Reading an antibody interface on a DUF7738 protein

The target is a DUF7738 domain-containing protein from Herbaspirillum, possibly just one domain of it: MQEHIITSYVGVGPLKFGMTRDEVHQILGEPLSVDKSWCSEELTEYWSENGLQLTYSETDERLLEISLYPNLQNVQLNGLKLFEVPGRYAFKVLHDWDDAPLAIAGATIFLKLGLAAGGFLHDDDDDKAIAVFAKGRWDDFA

The starting binder is an antibody Fv: VH: QVQLQHSGGGLEQPGGSLRISCAASGFIPGNRGSSWVRQAPGKGLQWVSTIDGHLGSTHYADSVRGRFTVSRDTSKNMVYLQMNSLRVEDTALYYCVKEQNRDLFWGQGTLVTVSS VL: DIQMTQSPATLSVSPGETVTLSCRASQSISRYLAWYRHKAGQAPMILVSGASDRQSGAPARFSGSGYGTEFTLTITSLQSEDFAVYYCLQLNNNIMTFGQGTKVEVK

Predicted starting complex, target first:
């Protein structure tokens, strides 16, 4: 994948929420690794040298979250290239598009945009992350 | 082959600041969670802080909240703990702990001593 | 906050014995409990995760069980390296909670 166009609550490029692992693998090939965290039954698959991480639901292993990191090219929402502009600028534009985000544990959840952002306001450590999520994943925090 | 290499420990005065760090190597690719755990002399293990793998959200024990800041640099596989407003009770061996596939891997620890 | 309580605090036993250590959570933590062995001068060694999943590198003489609030670690045929402090650890959420430890010492 050379382009990572975010469509809020739908997916990223050819990846769509609700896809099975097999459907994802037909698009991306085999992941570099697969595991579960020590506090979750949700499966995560990894591609692109820590650039792309896909999380699947516990019950039926359907794609519910796509995590994007700065070594990916052309990560964009509505024409904004999220990792190719200064982090504070990207964050301001996201906040202009959703003026009532949730702040939780150092991350910002933009429910109107279907994504969460971390690390965009860190001047000294540019450790940006974007998690694009399926409808309903974060609603209980609103 | 998995290794967690500590640096940055040492001696500091109460009220001072210190930054400790942990370099990870040999892990399977993926942005995974990392934690700091400490052991004061003659005491048990105490959780200090966690930074999650997905968004880098941060979590702190009550005893350090507002004084310590956990951070990471995923391109360098580094985890940091910035310790401000140090107290004598922060004296401990500090372990970096990193998750992989439902296992927790521990570094050798770095000693932080806070005394006047 | 979840509290983890280990018993007994100290256990005096001979090599070759079988021992059982207990850990209780103040509220249900499902299966999300790990057991560690900590010898002085060494990093803690994981033995069991997920209450009963023995980790690679942990000797077969270690086994864990439990669910909810009550958990046990059983060590069959105790070896010289098993005289150490054992911790249970709650692994539910991004917060880690350790028990106070059980010291297993030679009689």
């Amino acid at each position: 994948m050379q382009e990572h166009i975010i469509t809020s609550y739908v997916g990223v490029g050819p990846l769509k929420f609700g896809m099975t692992r097999d459907e994802v693998h037909q698009i991306l090939g085999e992941p570099l690794s697969v595991d579960k965290s020590w506090c979750s039954e949700e499966l995560t698959e990894y591609w692109s040298e820590n650039g792309l991480q896909l999380t699947y639901s516990e019950t039926d292993e359907r794609l519910l979250e796509i995590s994007l990191y700065p070594n990916l090219q052309n990560v964009q929402l509505n024409g904004l290239k999220l990792f190719e502009v200064p982090g504070r600028y990207a964050f301001k534009v996201l906040h202009d598009w959703d003026d009532a985000p949730l702040a939780i544990a150092g991350a910002t959840i933009f429910l109107k945009l279907g994504l969460a952002a971390g690390g965009f306001l860190h001047d000294d450590d540019d450790d940006k992350a974007i998690a694009v999520f399926a409808k309903g994943r974060w609603d209980d925090f609103a | 082959q998995v290794q967690l290499q500590h640096s940055g420990g040492g001696l500091e005065q109460p009220g001072g600041s210190l930054r400790i760090s942990c370099a990870a190597s040999g892990f399977i690719p993926g942005n995974r969670g990392s934690s700091w755990v400490r052991q004061a002399p003659g005491k048990g293990l105490q959780w200090v802080s966690t930074i999650d793998g997905h968004l880098g959200s941060t979590h702190y024990a009550d005893s350090v909240r507002g004084r310590f800041t956990v951070s990471r640099d995923t391109s360098k596989n580094m985890v940091y703990l910035q310790m401000n407003s140090l107290r004598v009770e922060d004296t401990a061996l500090y372990y970096c702990v990193k998750e992989q596939n439902r296992d927790l891997f521990w570094g050798q620890g770095t000693l932080v001593t806070v005394s006047s | 906050d979840i509290q983890m309580t280990q018993s007994p605090a100290t256990l005096s036993v001979s090599p070759g014995e079988t021992v059982t250590l207990s850990c209780r959570a103040s509220q249900s933590i499902s299966r999300y409990l790990a057991w560690y062995r900590h010898k002085a001068g060494q990093a803690p060694m994981i033995l069991v995760s997920g209450a009963s999943d023995r980790q690679s590198g942990a000797p077969a003489r270690f086994s864990g069980s439990g669910y909810g609030t009550e958990f046990t670690l059983t060590i069959t045929s105790l070896q010289s390296e098993d005289f150490a402090v054992y911790y249970c650890l709650q692994l539910n959420n991004n917060i880690m909670t350790f028990g106070q430890g059980t010291k297993v010492e030679v009689k």

Binder residues are marked heavy or light and numbered sequentially along each chain; unmarked residues are the target's. All structures and binding effects here are computed, not measured, and may be mistaken.

The heavy chain makes most of the contacts. CDR-H1 lies along the strand carrying S33 and D35, CDR-H2 covers an alanine-rich sheet, and CDR-H3 meets the stretch from K36 to E41 with help from the light chain. Each mutant is compared with the parent sequence, the best design so far.

Problem: Heavy L55 rests on A107, A116, A129 and A131. What does L to F at position 55 do?

Solution: Predicted affinity decreases sharply. The ring loses touch with A129, and heavy P29 loses a backbone hydrogen bond to S33. This hydrophobic patch probably selects for shape as well as greasiness.

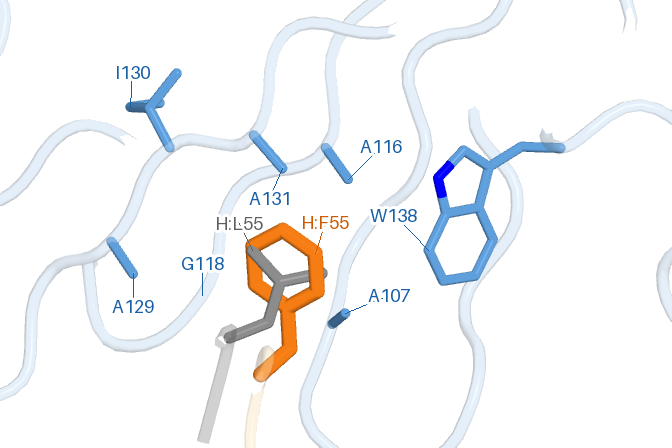
Heavy L to F at 55 near A107, A116 and A131, with old side chains gray, new ones orange and the target blue. The close-ups each come from a single predicted structure, whose polar contacts are dashed; the text counts only contacts that most of the models share.

Problem: Heavy H54 hydrogen-bonds to E65 and, through its backbone, to Y69. How does H to L at position 54 fare?

Solution: It is predicted to diminish binding. The backbone bond survives, but leucine cannot bond to E65, likely leaving that carboxylate short of a partner.

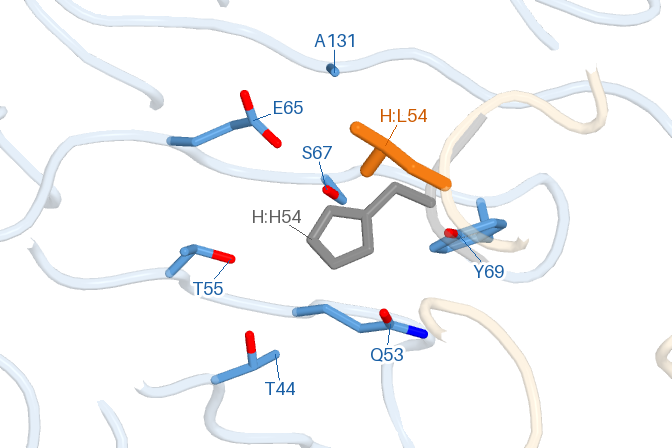
Heavy H to L at 54, near E65 and Y69.

Problem: Heavy G30 bonds to N50, heavy N31 to N50 and Q53, and heavy L55 covers the alanines. What about G to L at 30, N to G at 31 and L to N at 55?

Solution: Predicted affinity plunges, and no reliable pose emerges. Losing both polar and hydrophobic anchors could explain it, but the edits cannot be separated.

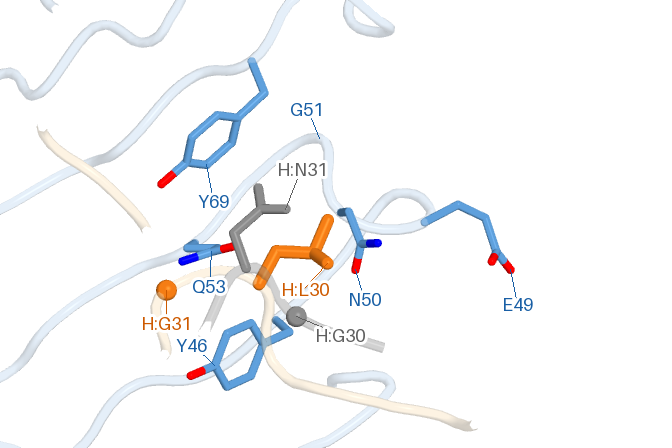
Heavy G to L at 30 and N to G at 31, overlaid on the parent's pose near N50 and Q53.

Problem: At those same N50 and alanine contacts, what follows from G to Q at heavy 30 with L to M at heavy 55?

Solution: The pair is predicted to diminish binding greatly, and the placement is uncertain. Methionine may fit the patch poorly, or heavy 30 may need glycine's flexibility.

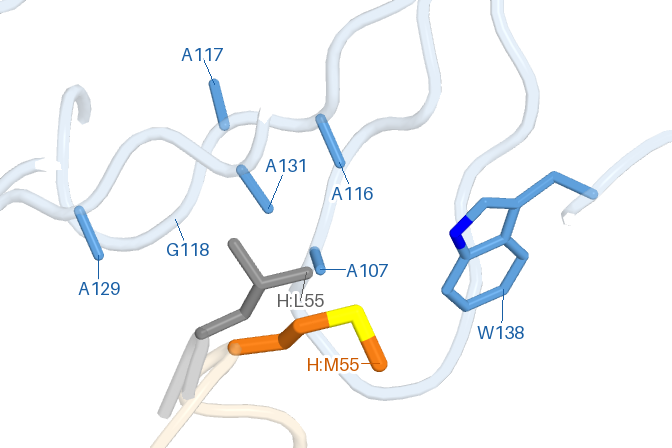
Heavy L to M at 55, overlaid on the parent's pose near A107, A116 and A131.

Problem: Heavy N101 bonds to D35 through its backbone, light R31 forms a salt bridge with E41, and light L89 has no stable contact. What happens with N to D at heavy 101, R to G at light 31 and L to E at light 89?

Solution: Predicted affinity increases, and all three edits enter the parent sequence. Heavy D101 keeps its bond, packs against D35 and bonds to the K36 backbone, while neither new light residue holds a contact. The extra grip may outweigh the lost salt bridge, though no edit is tested alone.

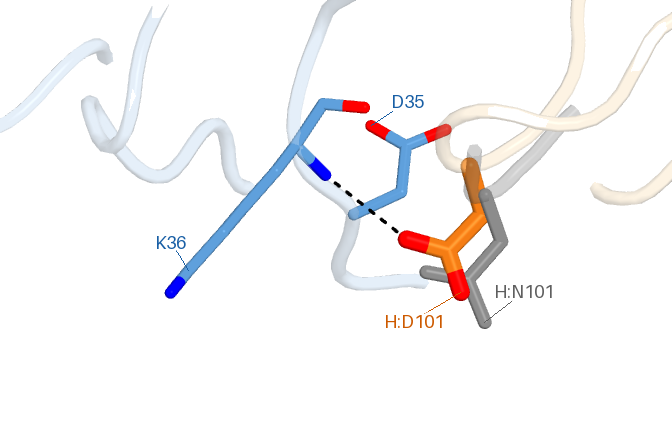
Heavy N to D at 101, beside D35 and K36.

Problem: Heavy G33 makes no lasting contact, and heavy S57 touches A105. What comes of G to A at 33 with S to M at 57?

Solution: Together they are predicted to boost binding, and both are kept. Heavy M57 reaches past A105 to A107 and W138, plausibly burying more hydrophobic surface. Heavy A33 stays off the target but could help indirectly.

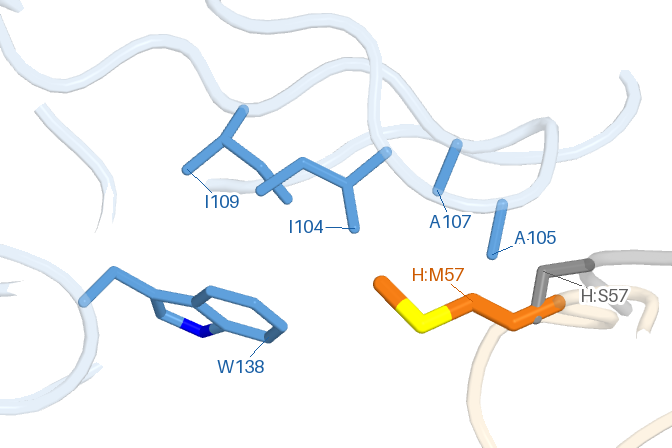
Heavy S to M at 57, near A105, A107 and W138.

Problem: Heavy D103 only grazes W38. Does D to Q at position 103 matter?

Solution: Predicted affinity is about level, so the parent stays. Glutamine finds no steady partner, suggesting this position contributes little.

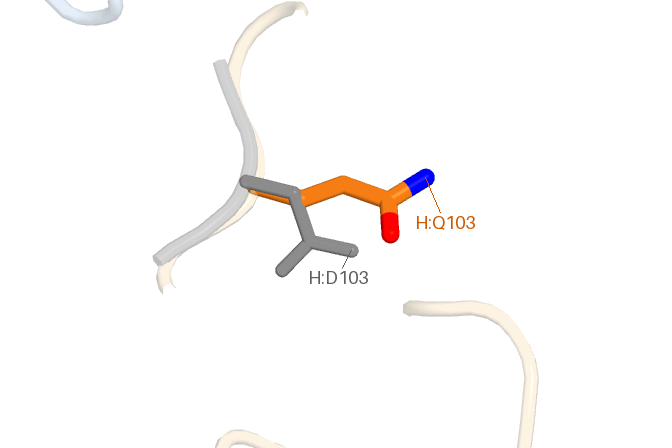
Heavy D to Q at 103, with no target residue close enough to draw.

Problem: Heavy N31 bonds to N50 and Q53 and leans on Y69. What does N to Q at position 31 change?

Solution: Predicted binding hardly moves, and the edit is dropped. The longer amide still bonds to the N50 backbone and trades its side-chain bond to Q53 for packing, apparently an even exchange.

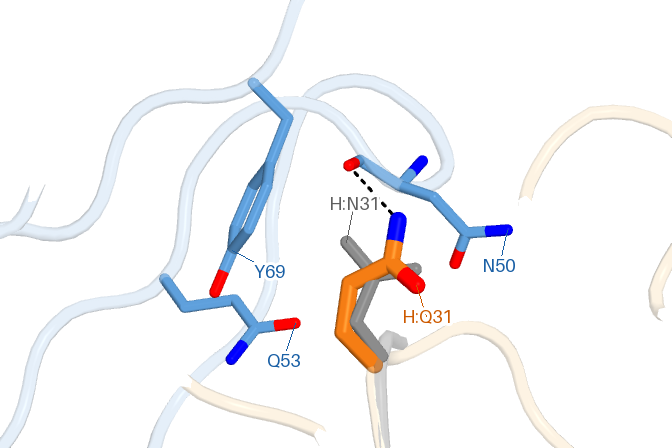
Heavy N to Q at 31, among N50, Q53 and Y69.

Problem: Heavy R102 packs against K36, pairs backbones with it and forms a salt bridge with E41. How about R to K at position 102?

Solution: Predicted affinity is essentially unchanged, and arginine stays. The backbone bond and some CDR-H1 contacts with N50 go, but lysine retains the packing and salt bridge, which may be what counts.

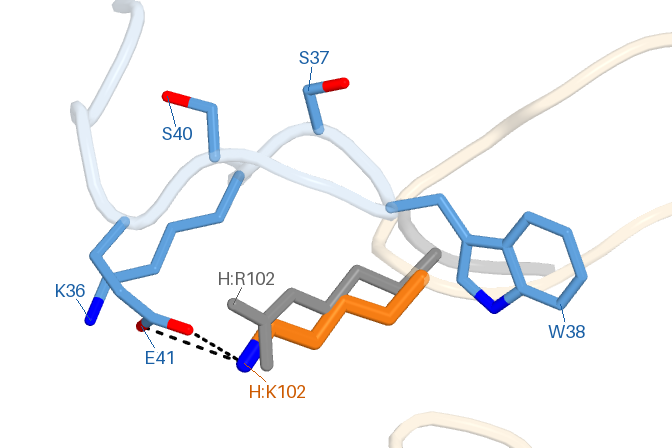
Heavy R to K at 102, near K36 and E41.

Problem: Heavy Q100 brushes D35, heavy R102 holds K36 and E41, and heavy L104 touches W38. What about Q to L at 100, R to G at 102 and L to V at 104?

Solution: This mutant is predicted to diminish binding. Valine still meets W38, but leucine has no steady contact and glycine gives up K36 and E41. The lost positive side chain is a reasonable suspect, though not isolated.

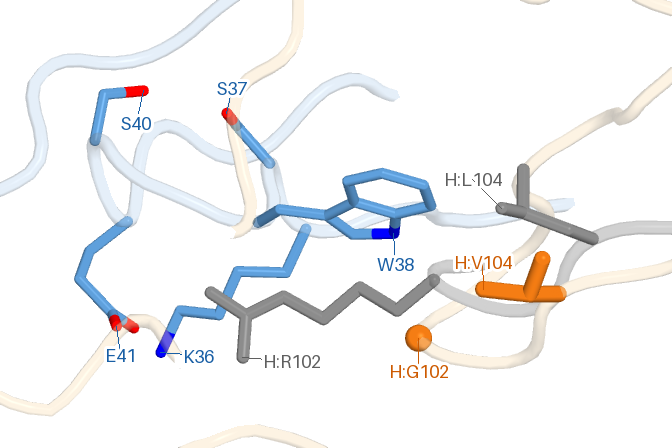
Heavy R to G at 102 and L to V at 104, near K36, W38 and E41.

Problem: Heavy G30 bonds to N50, heavy E99 touches S37 and bonds to the W38 backbone, and light L91 packs against W38. What follows from G to D at heavy 30, E to R at heavy 99 and L to F at light 91?

Solution: Predicted affinity decreases. Arginine and phenylalanine both meet W38, and the ring adds C39, but bonds to N50 and the W38 backbone disappear. Extra bulk around W38 may shift the fit.

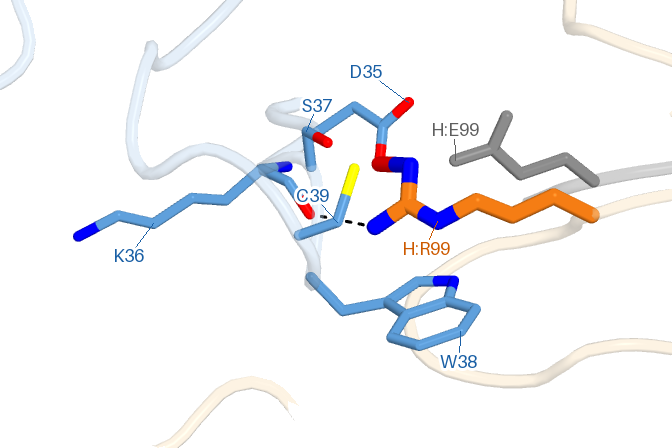
Heavy E to R at 99, near S37 and W38.

Problem: Heavy G30 bonds to N50, heavy L55 sits on the alanines and I130, and light N93 skims C39. How do G to V at heavy 30, L to E at heavy 55 and N to D at light 93 fare?

Solution: They are predicted to diminish binding severely, leaving no dependable pose. Burying a charge in the hydrophobic patch is a likely cost, although the other edits may share the blame.

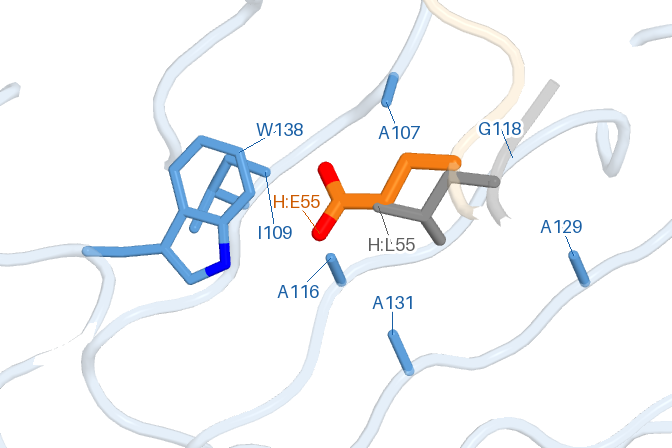
Heavy L to E at 55, overlaid on the parent's pose near A107, A116 and A131.

Problem: Heavy N31 bonds to N50 and Q53, heavy R32 engages S33, D35 and Y46, and light N94 touches C39. What happens with N to S at heavy 31, R to P at heavy 32 and N to E at light 94?

Solution: Predicted affinity decreases. None of the new residues holds a contact, and losing CDR-H1's polar network, including the D35 salt bridge, probably matters.

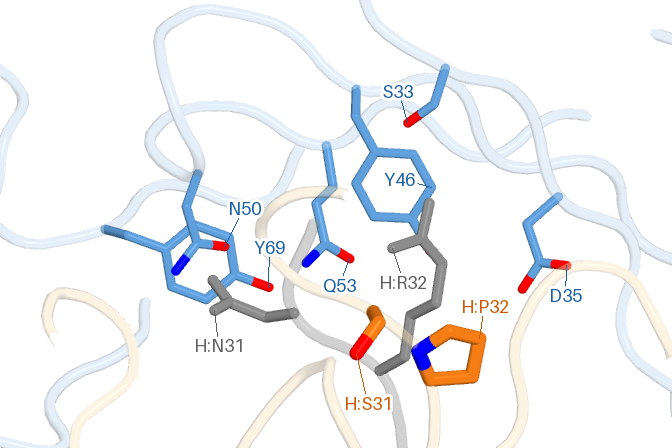
Heavy N to S at 31 and R to P at 32, near D35, Y46 and Q53.

Problem: Heavy E99 lies against S37 and W38, bonding to the latter's backbone. What does E to V at position 99 do?

Solution: It is predicted to boost binding and joins the parent sequence. Valine scarcely reaches W38, and some CDR-H1 backbone bonds go, but light Y32 now packs against W38 and light N93 bonds to S37. Removing a long, charged side chain may let the light chain settle closer.

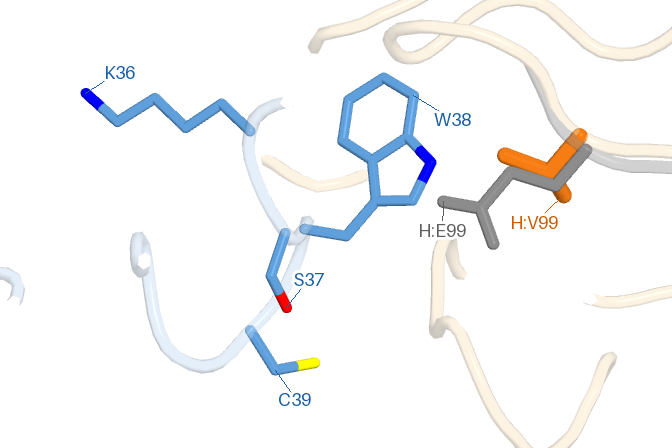
Heavy E to V at 99, near S37 and W38.

Problem: Heavy L55 covers the alanines, heavy T58 pairs backbones with A105, and light S49 has no stable contact. What about L to M at heavy 55, T to N at heavy 58 and S to Y at light 49?

Solution: Predicted affinity falls steeply, with no trustworthy pose. The cause is not isolated, but every mutant replacing heavy L55 has fared badly, suggesting leucine's shape matters.

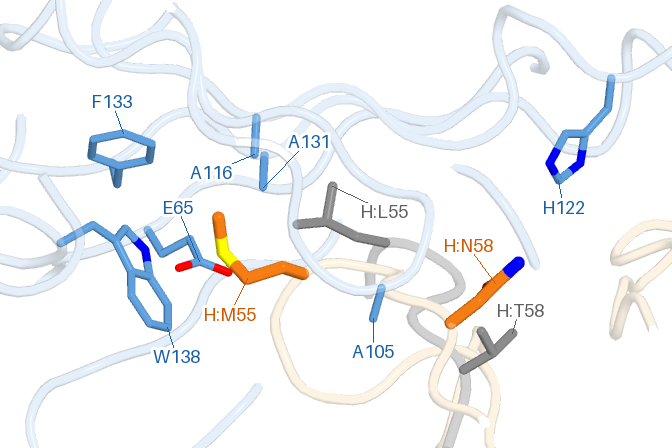
Heavy L to M at 55 and T to N at 58, near A105, A116 and A131.

Problem: Heavy I28 touches S33, heavy P29 meets L32 and E49, and heavy M57 spans I104, A105, A107 and W138. What comes of I to F at 28, P to W at 29 and M to Y at 57?

Solution: The trio is predicted to diminish binding greatly. Tryptophan adds S48 and N50, but phenylalanine leaves S33 and tyrosine misses I104 and W138. Rigid rings may follow these surfaces less well.

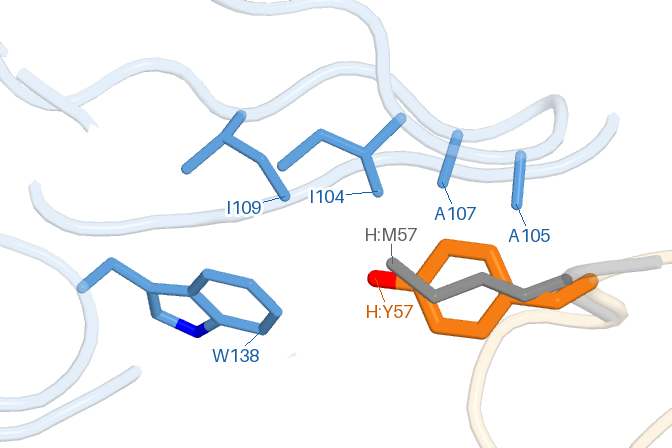
Heavy M to Y at 57, near I104, A105, A107 and W138.

Problem: Light L91 packs against W38. How does L to M at position 91 fare?

Solution: Predicted affinity decreases. Methionine still touches W38, but heavy R102 loses contacts with K36, S37 and W38. Leucine may help position that neighboring loop.

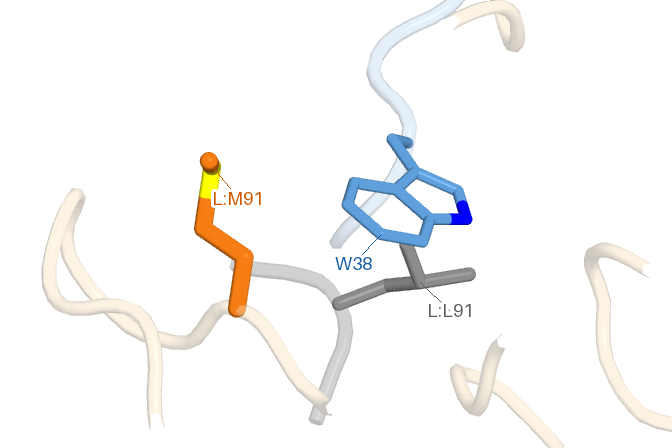
Light L to M at 91 beside W38, with the parent overlaid on the mutant's pose.

The best design has a confidently modelled interface and far higher predicted affinity than the start: VH: QVQLQHSGGGLEQPGGSLRISCAASGFIPGNRASSWVRQAPGKGLQWVSTIDGHLGMTHYADSVRGRFTVSRDTSKNMVYLQMNSLRVEDTALYYCVKVQDRDLFWGQGTLVTVSS VL: DIQMTQSPATLSVSPGETVTLSCRASQSISGYLAWYRHKAGQAPMILVSGASDRQSGAPARFSGSGYGTEFTLTITSLQSEDFAVYYCEQLNNNIMTFGQGTKVEVK

It carries G to A at heavy 33, S to M at heavy 57, E to V at heavy 99, N to D at heavy 101, R to G at light 31 and L to E at light 89.

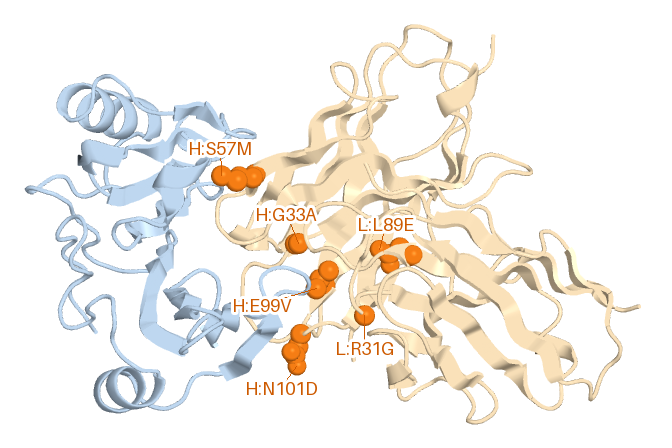
The final complex, target pale blue and binder pale orange, with changed side chains as orange spheres.

The predictions favor leucine at heavy 55 on the alanine patch, with a flexible methionine at heavy 57 reaching W138. Around that core, they favor histidine at heavy 54 for E65, an amide at heavy 31 for N50 and Q53, arginine at heavy 32 for D35, and a positive side chain at heavy 102 for E41. Aspartate at heavy 101 appears compatible with the D35 strand. Near W38, they prefer a small, uncharged valine at heavy 99 and leucine at light 91. They argue against replacing heavy L55, stripping the polar contacts or crowding the interface with aromatics and, less certainly because it never changes alone, against giving up heavy G30.